The target is the large ribosomal RNA subunit accumulation protein YceD from Aeromonadales, possibly a single domain of it.

Target sequence: MAELAFSEVVNFEKLVANNAEYKTKIDPSYLPRLAEACSCILQPVDVEFKFYEDLQGLRTIEGSFNAKLRFVCQRCQKEFDKEITGSFISTCDEEKARSLKLDEKLDIVELNEDGSFNLLSFLEDCILLEIPYITSHDEDDPECVSADDSWSFGELHEDASKNPFSALADLKDKLKK

Starting minibinder sequence: SRRRQLYMMMFRILGEVGQAKTEEEYERALEMVLALIEEAKAMGDEEAISDFEQAYMLVQQDKEKFLERERNQ

This is the structural model for those sequences.
């Protein structure tokens, strides 16, 4: 089992002071909430993030991730693999962000009294937010055939020449003669 | 969204400039913020234009302080 390159709970201010930067992978065993949100985490999740204080004085975590996940398609009920990617930027300086009118343009991290926060949970939250509410194949994916549509069209189209009511229509035509 | 991407770029520039050690790094940052301003204008996003112009001023002011420190060494 690969160990995390970072402690689950870290001091935000200390990482900012050190301009800490990470480019690493998170083993699925550390991501139980993500594991519950999909059928399978296919490989360790790639994460890249860094801490800094910007020119406005906002202490910041910025980063991105790539997760390869398996879902059950809610249209066809078959499993499919999907790459969930995203980026994030958050500050712990809520009051300063609000005074700059930037509080709606980046997310806020709430710190514990000692300046710490749960970095692992934060990263998992960011990934979870990118999972669609309804998980399904892309609309035009040829592998995605609804069970209802498959039953309706496949069987009816294939058996169209054996429609029992066409025999009745033929019989009606003859009786009119 | 494109708007969110532009803001992330602004914040990244402001973070990187805080660690600039050369005039060239400041000049690069200013060029990048100008590009953000042009994209915001093309979108007609007045709030983004104002925010990015403010970022430009901050970078330019910090560049002037950096150059003053370089002359006084």
């Amino acid at each position: 089992m690969a160990e995390l390159a970072f402690s689950e709970v870290v001091n935000f201010e200390k990482l900012v002071a050190n301009n800490a930067e990470y480019k690493t992978k998170i083993d699925p065993s550390y991501l139980p909430r993500l594991a519950e949100a999909c059928s399978c985490i296919l490989q360790p999740v790639d994460v890249e993030f860094k801490f800094y204080e910007d020119l406005q004085g906002l202490r910041t975590i910025e980063g991105s991730f790539n997760a390869k996940l398996r879902f059950v398609c809610q249209r066809c009920q078959k499993e499919f693999d999907k790459e969930i990617t995203g980026s994030f930027i958050s500050t712990c300086d809520e009051e300063k962000a609000r005074s700059l009118k930037l509080d709606e343009k980046l997310d806020i991290v709430e710190l514990n009294e000692d300046g710490s926060f749960n970095l692992l949970s934060f990263l998992e939250d960011c990934i979870l937010l990118e999972i669609p509410y309804i998980t399904s194949h892309d609309e035009d994916d040829p592998e995605c055939v609804s069970a209802d549509d498959s039953w309706s069209f496949g069987e009816l189209h294939e058996d169209a020449s054996k429609n029992p009511f066409s025999a009745l229509a033929d019989l009606k035509d003859k009786l009119k003669k | 969204s494109r708007r969110r991407q532009l803001y992330m770029m602004m914040f990244r520039i402001l973070g990187e400039v805080g660690q600039a050690k050369t005039e060239e790094e400041y000049e690069r940052a200013l060029e990048m913020v100008l590009a953000l301003i042009e994209e915001a204008k093309a979108m007609g996003d007045e709030e983004a234009i104002s925010d990015f112009e403010q970022a430009y001023m901050l970078v330019q002011q910090d560049k002037e302080k950096f150059l003053e420190r370089e002359r006084n060494q």

All structures and effects reported here are computed predictions, not measurements.

## Variant 1: E16Q+R28S

Against the starting design, E16Q+R28S likely wins on binding. The substitutions remove a negative charge from the binder's first helix and a positive charge from its second. Neither position makes a steady contact with the target before or after, and the one change at the interface is that binder Leu14 stops packing against target Asp54. The contacts therefore do not explain the gain, and neither substitution can be credited alone. Both are carried forward, and this variant becomes the working design.

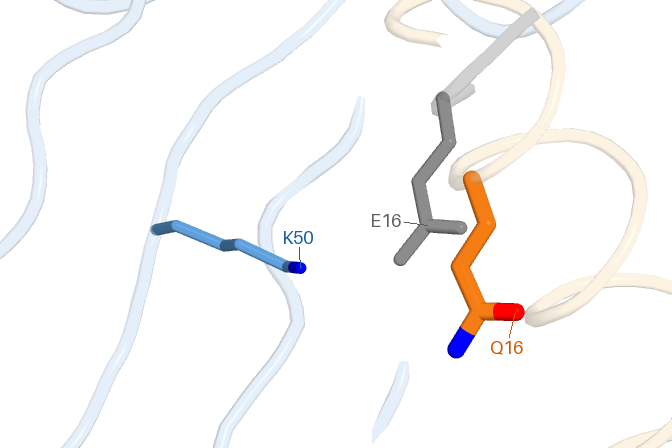
E16Q is shown near target Lys50, with the old side chain in gray, the new one in orange and target residues in blue. In every panel, a dashed line is a polar contact in that particular model; some don't hold up in repeat predictions, and the text doesn't count them.

## Variant 2: R3H+G15E

The likely effect of R3H+G15E is that binding gets much weaker. The variant has no reliable predicted placement on the target. In the working design, binder Arg3 lies near the like charge of target Lys105, while binder Gly15 just grazes target Tyr52 and Asp54. Histidine should ease the repulsion at position 3, but glutamate at 15 adds bulk and negative charge beside an aspartate. G15E is thus the more plausible cause, although the two are not separated. Neither is kept.

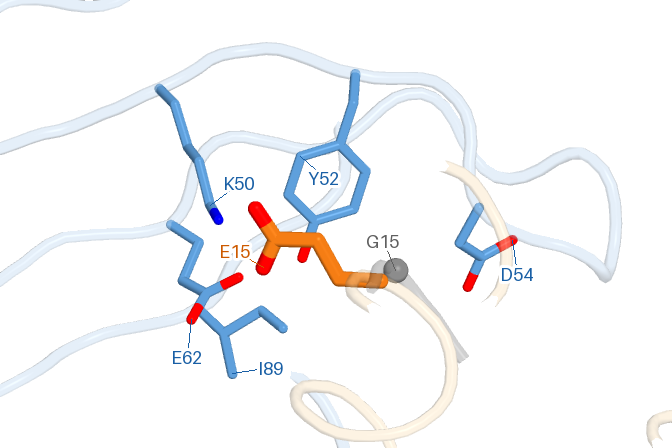
G15E is overlaid on the working design's pose, with target Lys50, Tyr52, Asp54, Glu62 and Ile89.

## Variant 3: L14I+L58Q

Binding strength for the L14I+L58Q variant seems far lower than for the working design. Binder Leu14, in helix 1, packs against target Leu55 and Gln56 and makes a backbone-to-backbone hydrogen bond with Leu55. Binder Leu58, in helix 3, also rests against Gln56, so both substitutions affect the same target loop. Isoleucine branches closer to the backbone than leucine, and glutamine replaces a nonpolar surface with a polar one. Either could spoil the fit, but the variant does not dock convincingly enough to show which. Both leucines stay.

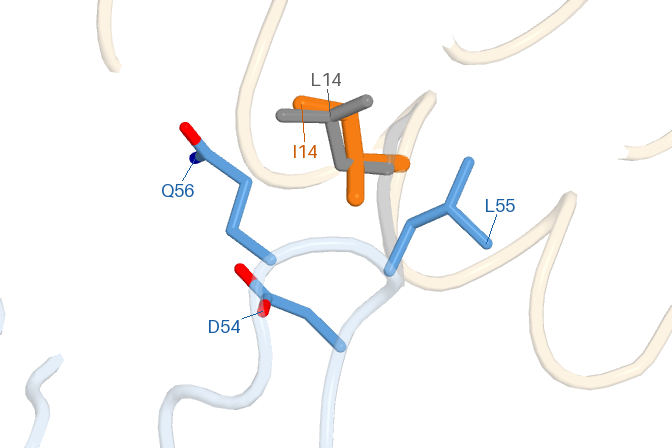
L14I is superimposed on the working design's pose beside target Asp54, Leu55 and Gln56.

## Variant 4: L14R+Q19E

Against the working design, L14R+Q19E likely loses on binding by a wide margin. No dependable complex is predicted. L14R puts a long, positively charged side chain at the contact with target Leu55 and Gln56. Q19E turns a binder amide that lightly brushes target Asn19 and Tyr52 into an acid. Glutamate lacks glutamine's side-chain hydrogen-bond donor and might be repelled by the target's neighboring Glu53 and Asp54. This pair alone cannot assign the loss, and it is not adopted.

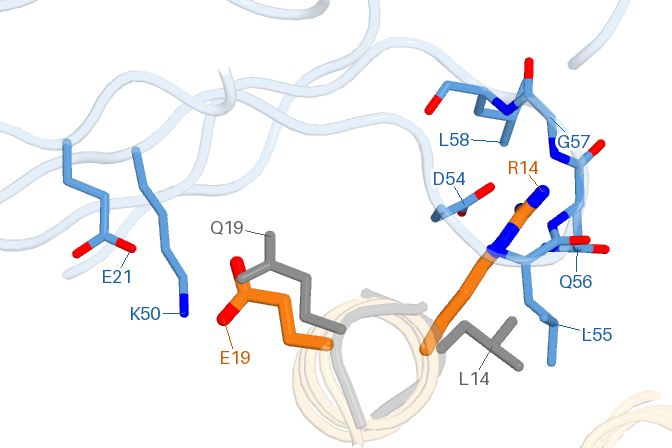
L14R+Q19E is overlaid on the working design's pose, with target residues including Glu21, Lys50, Asp54, Leu55 and Gln56.

## Variant 5: R12Y+E47K

The likely effect of R12Y+E47K is that binding gets far weaker. In the working design, binder Arg12 packs against target Glu62 on a strand, and binder Glu47 packs against target Lys105 on a loop. Each pair forms a salt bridge. Tyrosine cannot supply the positive charge for the first, and lysine turns the second into a meeting of like charges. Losing both bridges could explain why the variant finds no well-defined position on the target. The working design is unchanged.

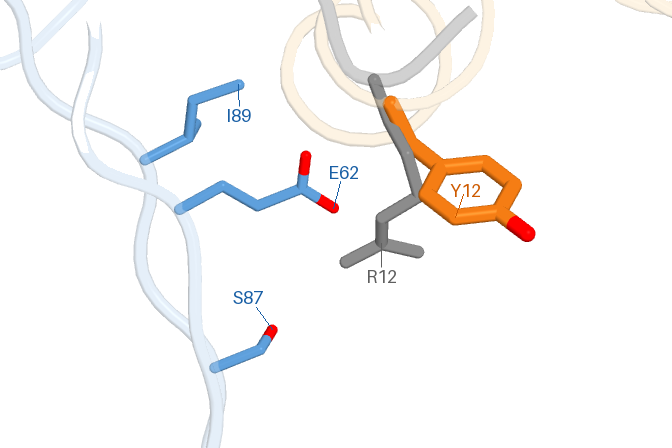
R12Y is placed on the working design's pose near target Glu62, Ser87 and Ile89.

## Variant 6: Y7R+L14R

Binding strength for the Y7R+L14R variant seems much lower than for the working design. Its placement on the target is uncertain. Binder Tyr7 originally packs against target Lys105, and an aromatic ring is a good partner for the long hydrocarbon stem of lysine. Arginine at 7 would instead bring another positive charge to a site already close to binder Arg3. L14R again alters the contact with target Leu55 and Gln56, so the repulsion is only a candidate explanation. The pair is set aside.

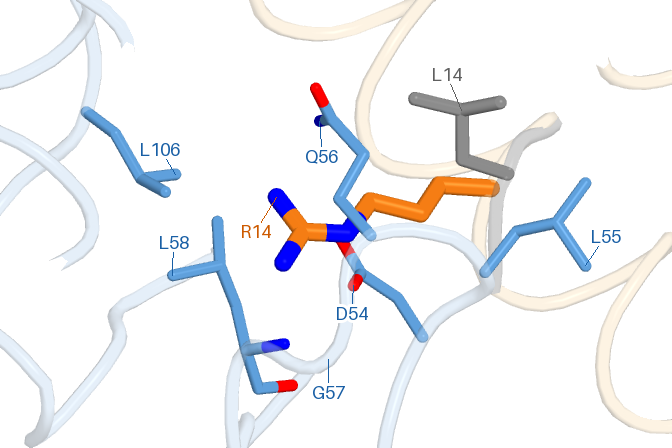
L14R is superimposed on the working design's pose, with target Asp54 through Leu58 and Leu106.

## Variant 7: E47T+D51N

Against the working design, E47T+D51N likely loses heavily on binding. Binder Glu47 and Asp51 sit about one turn apart on helix 3, and both form salt bridges with target Lys105. Threonine and asparagine remain polar but carry no charge, and threonine is also shorter than the glutamate it replaces. No credible docked arrangement emerges, which suggests that polarity alone is insufficient around this lysine. Both acids are retained.

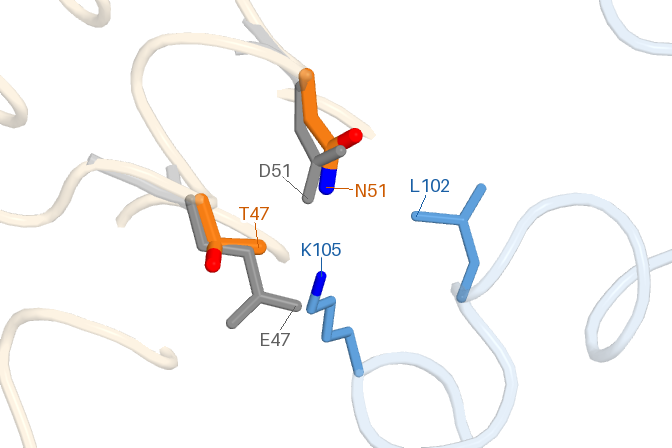
E47T+D51N is overlaid on the working design's pose next to target Leu102 and Lys105.

## Variant 8: L14R

The likely effect of L14R alone is that binding gets stronger. Binder Arg14 preserves the leucine's packing against target Leu55 and Gln56 and the backbone hydrogen bond with Leu55. It adds packing and a salt bridge with target Asp54, along with a hydrogen bond to Gln56. Arginine seems suited to this site because its stem can pack as leucine does while its charged tip reaches polar partners.

The binder also shifts on the target. Its Gln19 now packs against target Tyr52 and hydrogen-bonds to the backbone of target Glu53, while its Asp62 loses contact with target Leu55. L14R is carried forward into the working design. Variants 4 and 6 differ from this one only by Q19E and Y7R, respectively, so each of those substitutions appears strongly unfavorable in the presence of Arg14.

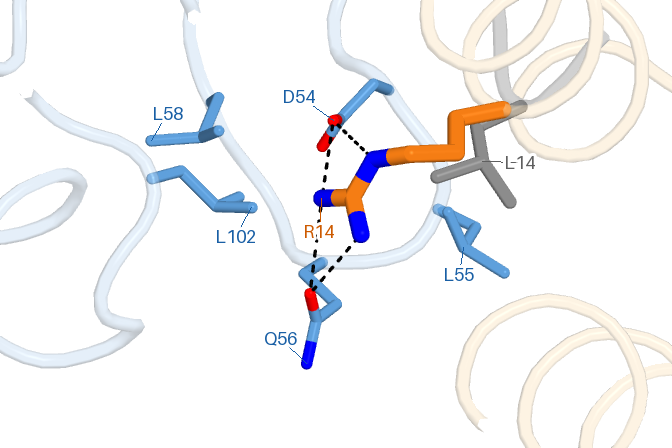
L14R is shown with target Asp54, Leu55, Gln56, Leu58 and Leu102.

## Variant 9: F11H

Binding strength for the F11H variant seems far lower than for the working design. Binder Phe11, in helix 1, lies against target Ile89, Leu102, Lys105 and Leu106, a largely hydrophobic patch where a strand meets loop residues. Histidine keeps a ring, but a smaller and more polar one. It probably covers the patch less well and pays a cost for burying its nitrogens. The variant has no trustworthy docked structure, and Phe11 stays.

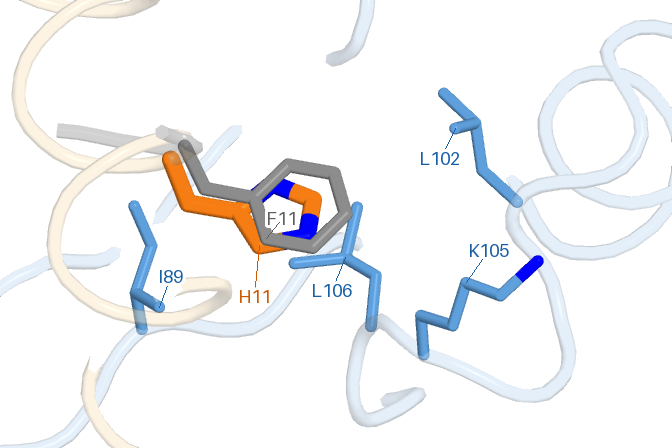
F11H is placed on the working design's pose among target Ile89, Leu102, Lys105 and Leu106.

## Variant 10: E47K

Against the working design, E47K likely loses on binding by a large margin. The substitution replaces the binder glutamate that packs against and pairs with target Lys105 with a residue expected to repel it. Binder Asp51 is still present, but is apparently not enough to give a well-defined complex. This charge reversal could by itself account for variant 5, leaving the effect of R12Y unresolved. Glu47 is retained.

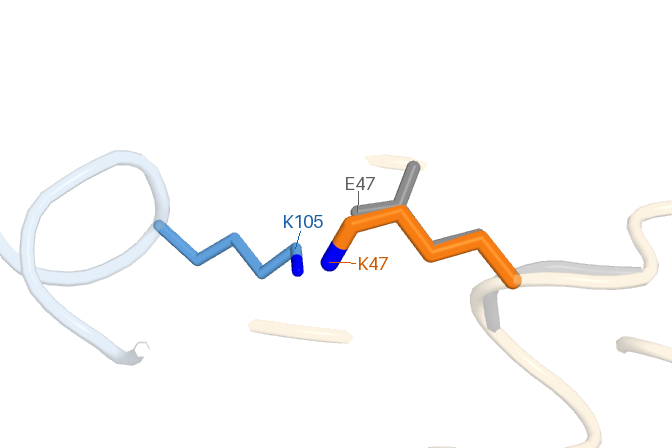
E47K is superimposed on the working design's pose beside target Lys105.

## Variant 11: R4M+D51E

The likely effect of R4M+D51E is that binding gets much weaker. Binder Arg4 has no steady target contact, whereas binder Asp51 forms a salt bridge with target Lys105. Glutamate keeps that charge but extends it by one carbon, which may misplace the acid group. Methionine at 4 removes a positive charge, which could matter at longer range against this acidic target. With no reliable model of the complex, the contacts cannot decide between these explanations. Neither substitution is kept.

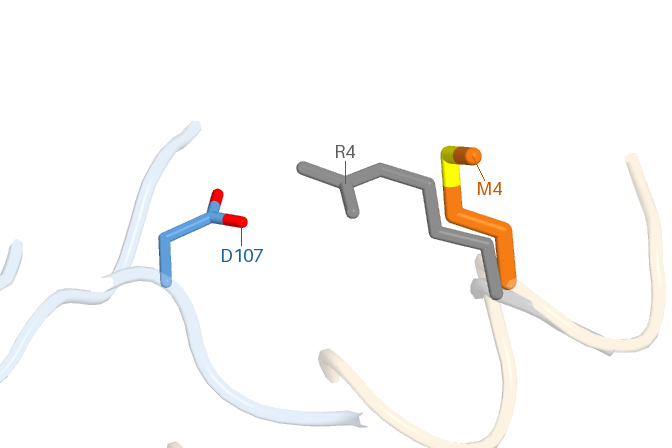
R4M is overlaid on the working design's pose near target Asp107.

## Variant 12: L58V

Binding strength for the L58V variant seems much lower than for the working design. Binder Leu58 packs against target Gln56, and after the substitution the binder's position on the target becomes uncertain. Valine is also hydrophobic, but it is shorter and less favorable in a helix. Together with the loss in variant 3, which includes L58Q, this suggests that the site needs both the reach and the nonpolar character of leucine. Leu58 remains.

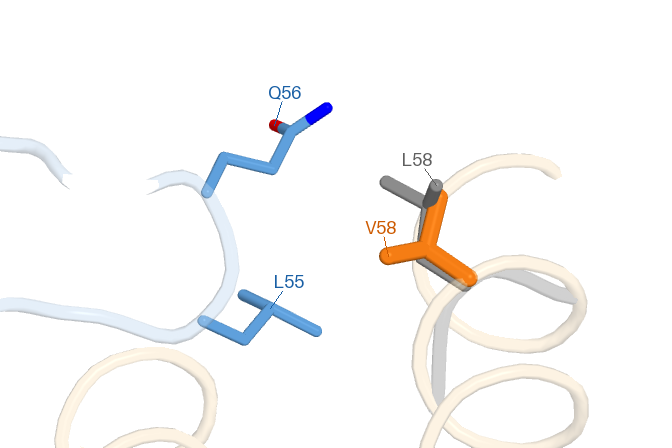
L58V is placed on the working design's pose with target Leu55 and Gln56.

## Variant 13: M8W+V59L

Against the working design, M8W+V59L likely loses a great deal of binding strength. Binder Met8 lies along the target strand at Ser87, Phe88 and Ile89, while binder Val59 makes only glancing contact with target Leu55. Both replacements are larger. Rigid tryptophan may not settle against the strand as flexible methionine does, and leucine may crowd the region by the loop. The variant does not dock convincingly, and the blame cannot be divided. The working design stands.

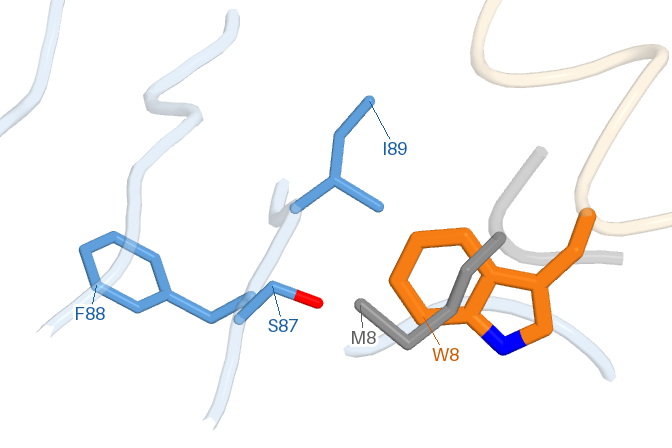
M8W is shown against target Ser87, Phe88 and Ile89.

## Variant 14: V59I

The likely effect of V59I is that binding gets far weaker. Binder Ile59, like the valine before it, only skims target Leu55, and the differences appear elsewhere. Binder Arg14 stops packing against target Asp54 and Leu55, binder Gln19 loses a hydrogen bond to target Asn19, and binder Asp62 regains contact with Leu55. One extra carbon may be enough to disturb how helices 1 and 3 meet the loop, an inference that also fits V59L in variant 13. Val59 is kept.

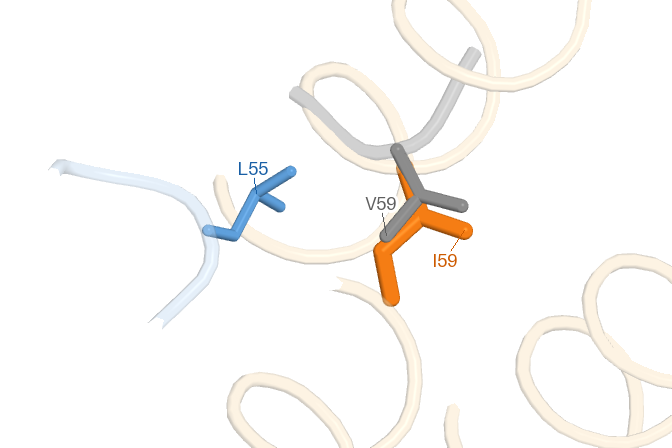
V59I is shown next to target Leu55.

## Variant 15: R14Q

Binding strength for the R14Q variant seems far lower than for the working design. Binder Gln14 makes only faint contact with target Leu55 and Gln56. The salt bridge with target Asp54, the close packing and the hydrogen bonds to the loop are all gone. As the binder shifts, its Gln19 loses the contacts with target Tyr52 and the Glu53 backbone, and its Asp62 returns to Leu55. Glutamine apparently offers neither leucine's nonpolar packing nor arginine's reach and charge. Arg14 is retained.

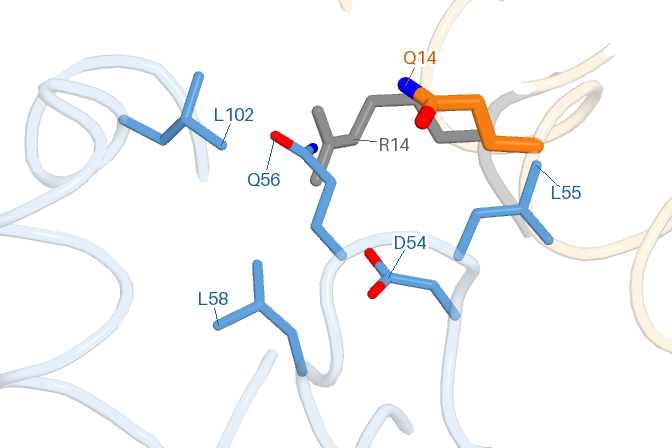
R14Q is shown with target Asp54, Leu55, Gln56, Leu58 and Leu102.

## Final design and target preferences

The best design is variant 8, which carries L14R+E16Q+R28S. It is predicted to bind far more strongly than the starting design, and its interface is modelled with confidence.

Final sequence: SRRRQLYMMMFRIRGQVGQAKTEEEYESALEMVLALIEEAKAMGDEEAISDFEQAYMLVQQDKEKFLERERNQ

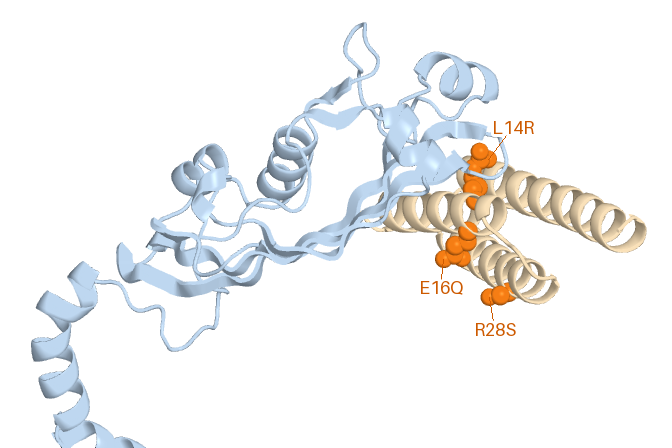
The final complex is shown with the target in pale blue, the binder in pale orange and the side chains that differ from the start as orange spheres.

The predictions favor a binder that engages the target at several neighboring sites. At target Asp54, Leu55 and Gln56, they favor arginine at binder position 14, whose length and charge combine packing with a salt bridge and hydrogen bonding. Binder Val17 and Leu58 add nonpolar contacts to this loop, and Gln19 provides a neutral amide for target Asn19, Tyr52 and the Glu53 backbone.

The hydrophobic patch of target Ile89, Leu102 and Leu106 favors a nonpolar aromatic ring at binder position 11. Target Lys105 is best served by binder Tyr7 and the acids Glu47 and Asp51. Binder Met8 on the target strand and Arg12 opposite target Glu62 also seem worth keeping, as does the small Gly15, although these three are changed only in pairs.

The predictions argue against adding positive charge or removing the acids near target Lys105. In the binder, they also disfavor a polar ring at 11, glutamine at 14, an acid at 19, a shorter side chain at 58 and a larger one at 59.